A glycine in an exposed strand marked the binding site on NmtR, a bacterial HTH-type transcriptional regulator: its backbone hydrogen-bonded to the backbone of the starting nanobody's CDR3 loop. All structures and binding effects here were computed, and none was tested experimentally.

Target sequence: MVENDHEQISCANLLKVLADETRLAVVRQLMDGPKHVGEINESLGLEQSLLSHHLKTLREAGLVIGDRDGKAVLYSLAPEFKGSRMKDAINLGCCLISFES

Starting nanobody: QVQLVESGGGMVQPGGSLRLSCAASGFTINNYGMAWVRRAPGKGPEWVSTITRGTDDAYYADSVKGRFTISRDNAKNTLYLQMNSLKPEDTALYYCARQVRGGIISDVDALDYWGQGTQVTVSS

Predicted complex (target, then binder):
């Protein structure tokens, strides 16, 4: 038997995860390309444990990917959200989130 | 039950090729990041490659870039590793593993289910 309730990411869950000022700001930065954790935090100025919690939440929701690049982790939007046709928007599949430029 | 079963290992001469397969059961392979990890004699686990969930986007250790290709066949629920231009340094037990949701790429501690491994031996 396969546990299907954990294999699908619902639109409501993605929106719930993005309904946070910090996590939304992180995603917006990553729309410009990959960034290391330190780069993400330069504009946010958050305590490291708080930022780490938000990044973990984004990873678990499938919105971002962390990749170890030597001793640092490089973050990017998950591959299914890279290359959106609209430069200021993220296509979640179930909906489109756009930001004013 | 989550199971991962590797096959396709064997003995090969340097410069040769092998294709490893990993048959998955108990879950849909496309819903997870999937990885290959190897353990050379006397060494700890070394991450080799990861294919991301739901895409063909792939990552490779520097030691195998350009020689190895990870892929999956969703219809067969099977992960592959094509290994070309094999070197004696590639001799290892190769494991297929499933990445936890949100796991960091190349982090072997972010792998929750492992196969039994298939031996690859490259001898000169």
């Amino acid at each position: 038997m396969v546990e299907n309730d954990h294999e699908q990411i619902s639109c409501a869950n993605l929106l719930k995860v993005l309904a946070d000022e910090t996590r939304l700001a992180v995603v917006r930065q990553l729309m410009d390309g990959p960034k290391h954790v330190g780069e993400i935090n330069e504009s946010l100025g958050l305590e490291q444990s708080l930022l780490s919690h938000h990044l973990k939440t984004l990873r678990e929701a499938g919105l971002v990917i962390g990749d170890r690049d030597g001793k640092a982790v490089l973050y990017s939007l998950a591959p299914e959200f890279k290359g959106s046709r609209m430069k200021d928007a993220i296509n979640l599949g179930c909906c489109l989130i756009s930001f004013e430029s | 039950q989550v199971q991962l079963v590797e096959s396709g290992g064997g003995m090969v001469q340097p410069g040769g090729s092998l294709r490893l397969s990993c048959a998955a059961s108990g879950f849909t392979i496309n819903n997870y990041g999937m990885a290959w990890v190897r353990r050379a004699p006397g060494k700890g686990p070394e991450w080799v490659s990861t294919i991301t969930r739901g895409t063909d986007d792939a990552y490779y250790a520097d030691s195998v870039k350009g020689r190895f290709t990870i892929s999956r066949d969703n219809a067969k629920n099977t992960l592959y590793l094509q290994m070309n231009s094999l070197k004696p340094e590639d001799t290892a037990l190769y494991y297929c593993a499933r990445q936890v949701r949100g796991g960091i790429i190349s982090d072997v501690d972010a792998l929750d289910y492992w196969g039994q491994g298939t031996q690859v031996t490259v001898s000169s």

Numbering runs sequentially along each chain. Every mutation was made in the nanobody, on the best design so far, called the incumbent.

## Design 1: position 33

Phenylalanine in place of Gly33 was predicted to be severely damaging. This CDR1 glycine had no steady target contact, and the variant could not be placed reliably, leaving the cause unclear.

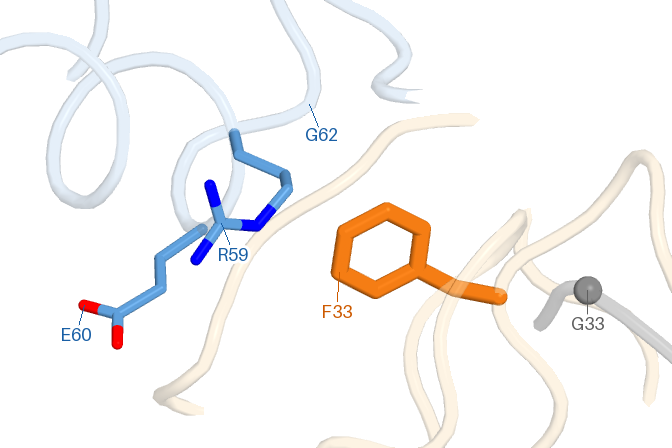
Phenylalanine (orange) in place of Gly33 (gray), with target Arg59, Glu60 and Gly62 (blue). Dashes in these pictures mark polar contacts in a single prediction; the description keeps to bonds found in a majority of the models.

## Design 2: positions 28, 55 and 106

With arginine in place of both Thr28 and Thr55, and glutamate in place of Ser106, predicted affinity fell. Thr28 had lacked steady contacts, Thr55 had rested on target Pro79, and Ser106 had grazed target Asp67 and Arg68. No dependable binding mode emerged to single out a cause.

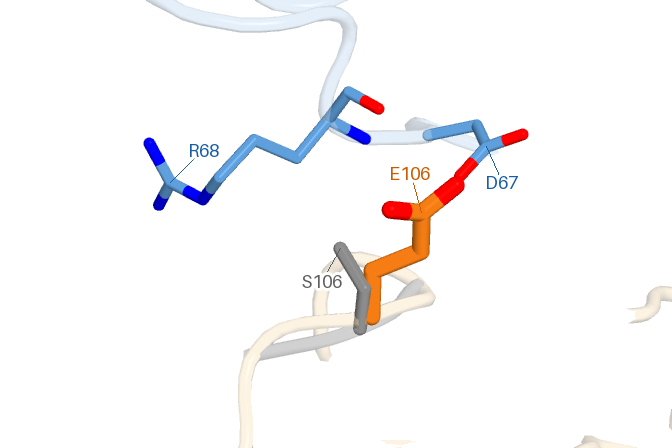
Glutamate in place of Ser106, with target Asp67 and Arg68.

## Design 3: positions 53, 101 and 102

Histidine in place of Arg53, glutamine in place of Arg101 and glutamate in place of Gly102 had a strongly negative predicted effect. The original residues had supplied, respectively, a salt bridge to target Glu80 and hydrogen bonds to target His6 and Arg59. Disturbing all three may explain the variant's uncertain placement.

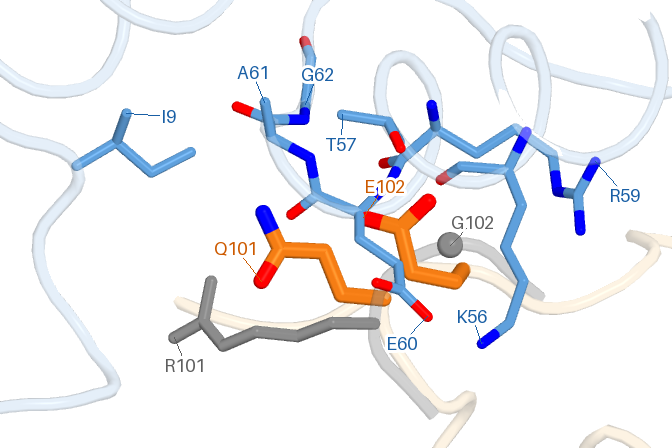
Glutamine in place of Arg101 and glutamate in place of Gly102, overlaid on the incumbent's pose, with target Ile9, Arg59 and Glu60.

## Design 4: positions 33, 104 and 109

With phenylalanine in place of both Gly33 and Ile104, and serine in place of Asp109, the modelled interface improved, giving a new incumbent. Phe33 now lay against target Ile65. Phe104 kept contact with target Arg59, Gly66 and Val73 but lost Asp67 and Arg68, while position 109 remained without a steady partner. Binder Thr55 also reached target Glu80. Since Phe33 alone had been damaging, its effect apparently depended on the accompanying mutations.

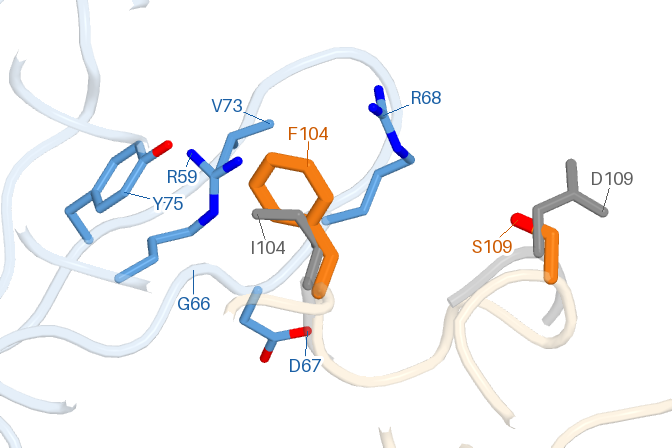
Phenylalanine in place of Ile104 and serine in place of Asp109, with target Arg59, Gly66 and Val73.

## Design 5: position 105

Tyrosine in place of Ile105 made predicted affinity fall sharply. This CDR3 isoleucine had touched target Ile65 and Asp67 while pairing with the Gly66 backbone. The variant had no convincing placement, perhaps because a ring fitted poorly beside the strand.

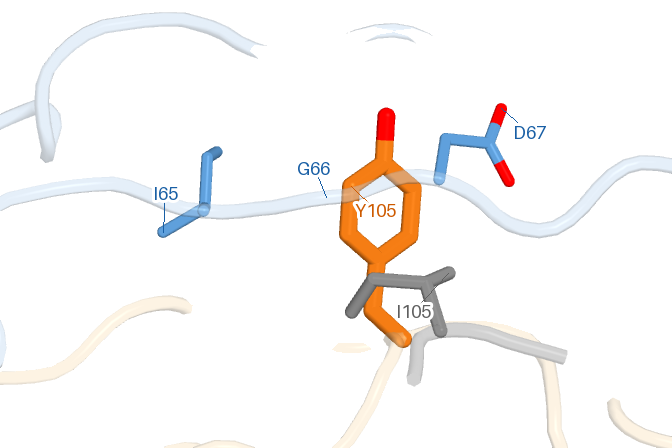
Tyrosine in place of Ile105, with target Ile65, Gly66 and Asp67.

## Design 6: positions 55, 59 and 105

Arginine in place of Thr55, tryptophan in place of Tyr59 and glutamine in place of Ile105 were predicted to be highly damaging. Arg55 added a hydrogen bond to the target's Pro79 backbone, and Trp59 firmed up a marginal contact with target Ile65. Gln105 kept the backbone pairing but lost Ile65. That lost hydrophobic contact may have mattered, although the mutations were not separated.

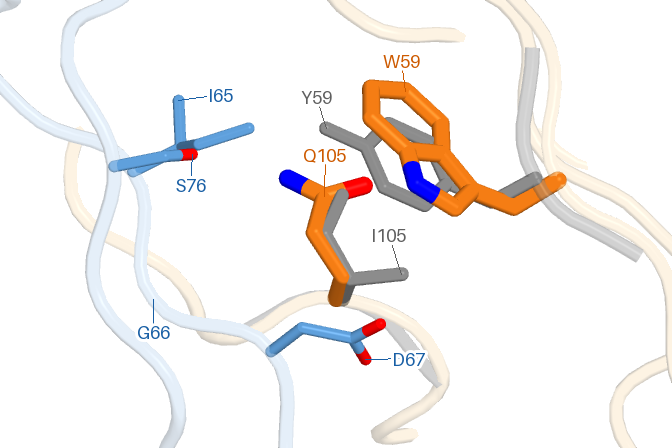
Glutamine in place of Ile105 and tryptophan in place of Tyr59, with target Ile65, Gly66 and Asp67.

## Design 7: position 105

With tryptophan in place of Ile105, the modelled interface deteriorated greatly. As with tyrosine, isoleucine's fit against the target strand gave way to an unreliable pose, again suggesting little room for an aromatic side chain.

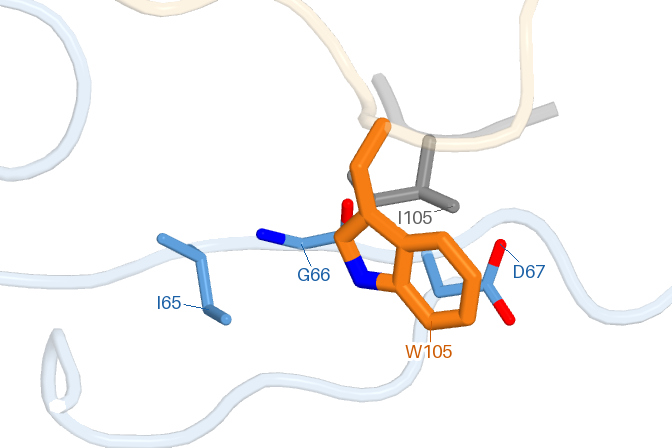
Tryptophan in place of Ile105, with target Ile65, Gly66 and Asp67.

## Design 8: positions 52, 57 and 109

For phenylalanine in place of Thr52, tyrosine in place of Asp57 and aspartate in place of Ser109, the predicted effect was negative. Both CDR2 rings retained contact with target Pro79, Phe52 added target Ile65, and position 109 stayed unengaged. Despite gains at target Asp67, binder Thr55 lost Pro79, possibly through crowding by the larger side chains.

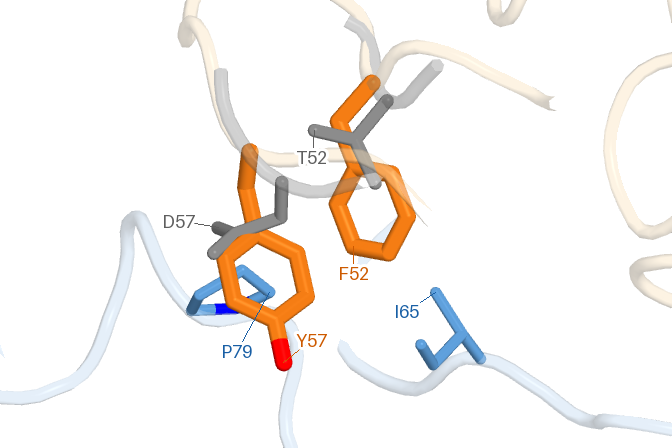
Phenylalanine in place of Thr52 and tyrosine in place of Asp57, with target Ile65 and Pro79.

## Design 9: position 54

Phenylalanine in place of Gly54 was predicted to be advantageous and was carried forward. The CDR2 glycine had made no steady contact, whereas the ring settled against target Glu80, probably covering the nonpolar stem of that side chain.

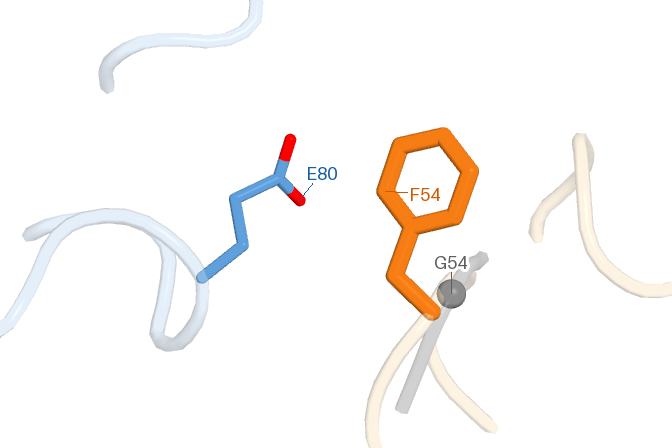
Phenylalanine in place of Gly54, with target Glu80.

## Design 10: positions 27, 31 and 102

With leucine in place of Phe27, serine in place of Asn31 and valine in place of Gly102, predicted affinity fell steeply. Neither CDR1 position had steady contacts before or after. Position 102 exchanged its backbone hydrogen bond to target Arg59 for contact with target Gly62, and the nanobody shifted, pairing its Gly103 with target Gly66. The branched valine may have disrupted a loop shape that glycine allowed.

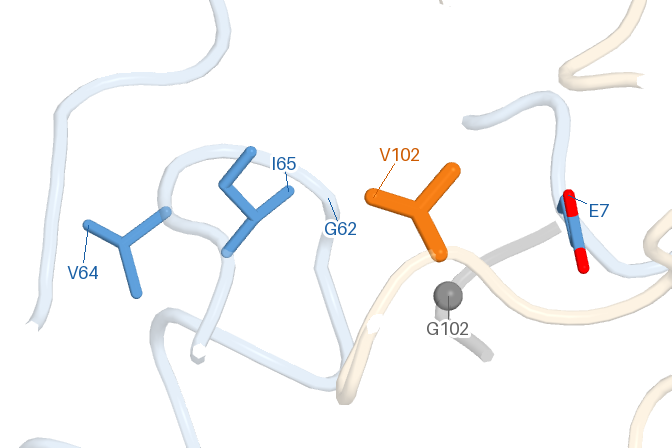
Valine in place of Gly102, with the incumbent overlaid on the new pose beside target Gly62, Val64 and Ile65.

## Design 11: positions 100, 104 and 106

With threonine in place of Val100, isoleucine in place of Phe104 and glycine in place of Ser106, predicted affinity rose, and this design became the incumbent. Ile104 regained target Asp67 while losing Gly66; positions 100 and 106 had little or no contact either way. Binder Ile105 left target Ile65 but formed a second backbone hydrogen bond, to target Arg68, and binder Tyr59 engaged target Ile65 and Asp67. Better strand pairing plausibly explained the joint gain.

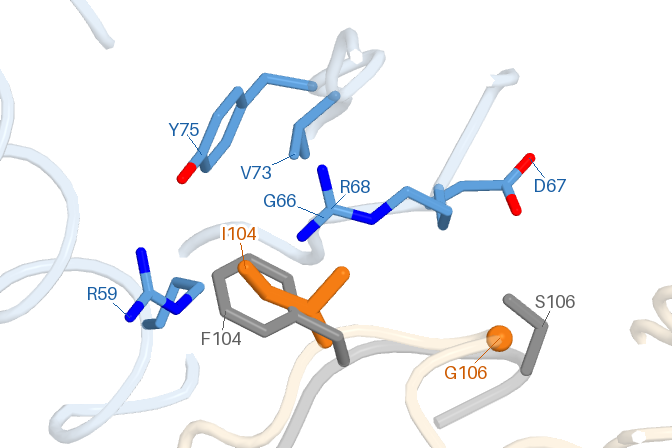
Isoleucine in place of Phe104 and glycine in place of Ser106, with target Arg59, Asp67, Arg68 and Val73.

## Design 12: positions 54, 102 and 106

Serine in place of Phe54, tyrosine in place of Gly102 and aspartate in place of Gly106 had a severely negative predicted effect. The replaced residues had met target Glu80, Arg59 and, faintly, Arg68. The new complex was too uncertain to interpret, though every design replacing Gly102 had fared badly.

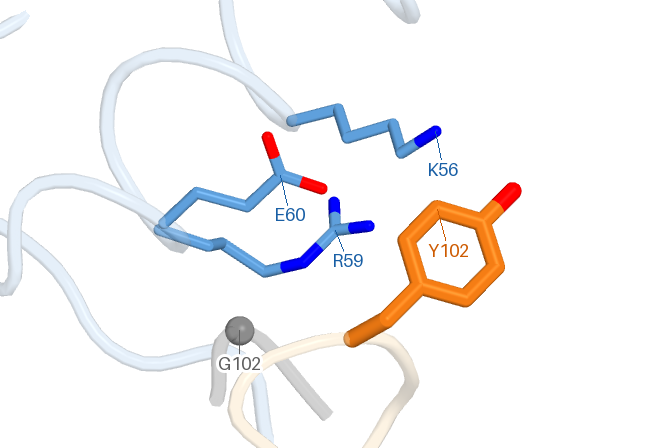
Tyrosine in place of Gly102, overlaid on the incumbent's pose, with target Lys56, Arg59 and Glu60.

## Design 13: position 106

Aspartate in place of Gly106, alone, was predicted to be very damaging. Where glycine had only brushed target Arg68, aspartate formed a salt bridge, but it also sat close to target Asp67. Repulsion between the acids, or lost flexibility, may have outweighed the bridge.

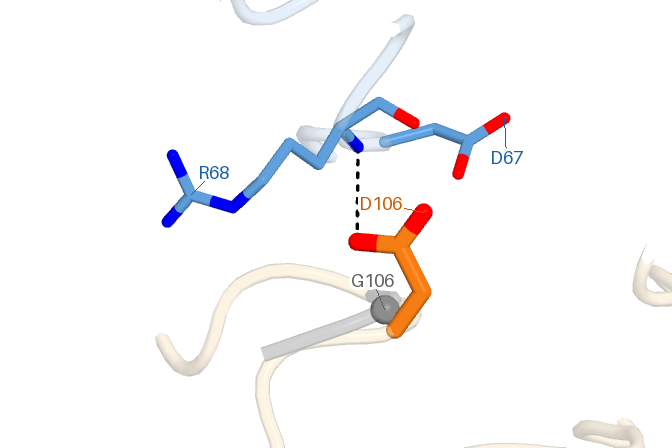
Aspartate in place of Gly106, with target Asp67 and Arg68.

## Design 14: positions 27, 53 and 59

Tyrosine in place of Phe27, lysine in place of Arg53 and arginine in place of Tyr59 were predicted to be tolerated, and the incumbent stayed. Position 27 lost target Asp5, and position 53 lost its salt bridge to target Glu80. The binder's new Arg59 left target Ile65 but formed a salt bridge with target Asp67, perhaps offsetting those losses.

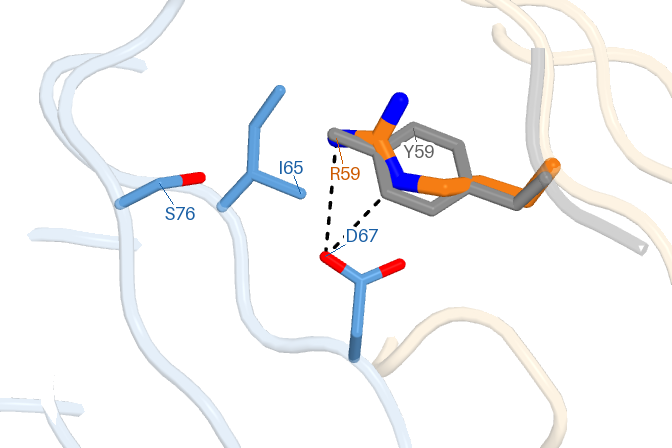
Arginine in place of Tyr59, with target Ile65, Asp67 and Ser76.

## Design 15: position 54

Arginine in place of Phe54 left predicted affinity about level and was not kept. A salt bridge replaced ring packing at target Glu80, suggesting that either interaction served similarly.

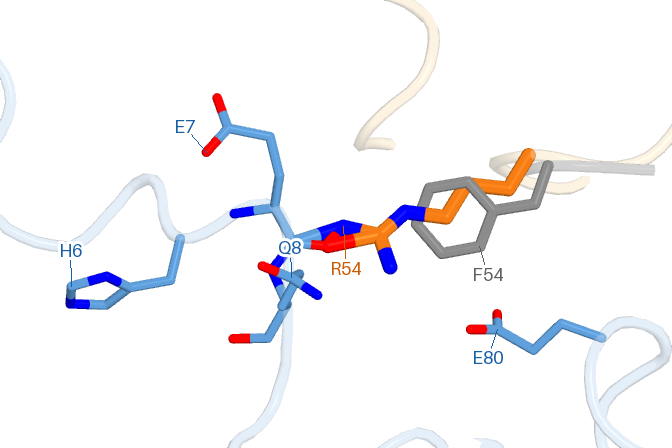
Arginine in place of Phe54, with target Glu7 and Glu80.

## Design 16: position 107

With leucine in place of Asp107, the modelled interface deteriorated. Leucine still touched target Arg68 but could not reproduce aspartate's salt bridge, so charge probably mattered at this CDR3 position.

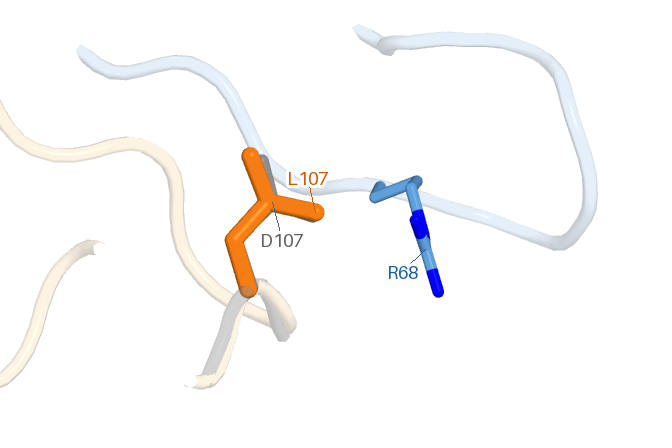
Leucine in place of Asp107, with target Arg68.

## The final design and the target's preferences

Design 11 ranked best overall, with predicted binding far better than the start. It carried Phe33, Phe54, Thr100, Gly106 and Ser109.

Final nanobody: QVQLVESGGGMVQPGGSLRLSCAASGFTINNYFMAWVRRAPGKGPEWVSTITRFTDDAYYADSVKGRFTISRDNAKNTLYLQMNSLKPEDTALYYCARQTRGGIIGDVSALDYWGQGTQVTVSS

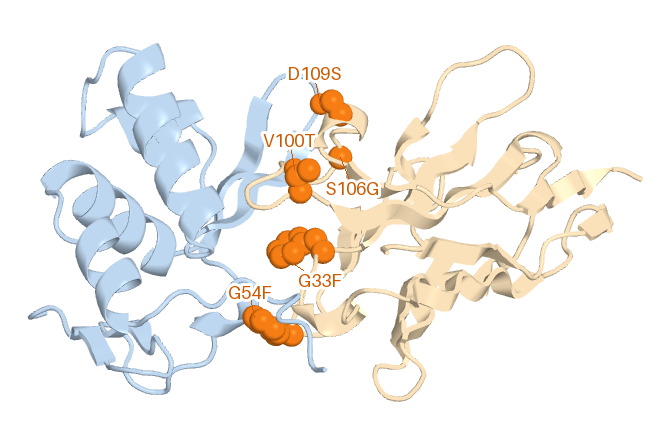
The final complex, with NmtR pale blue, the nanobody pale orange and side chains differing from the start as orange spheres.

The predictions favored a CDR3 paired with the target strand at Gly66 and Arg68. On the binder, that meant isoleucine at 105, a hydrophobic residue at 104, glycine at 102 and 106, and aspartate at 107 facing target Arg68. In CDR2, they favored small side chains around target Pro79 and phenylalanine or arginine at 54 against target Glu80. Binder Phe33 covered target Ile65, but was accommodated only alongside other mutations. They disfavored aromatic residues at 105, aspartate at 106, leucine at 107 and, judging only from combined mutations, any side chain at 102.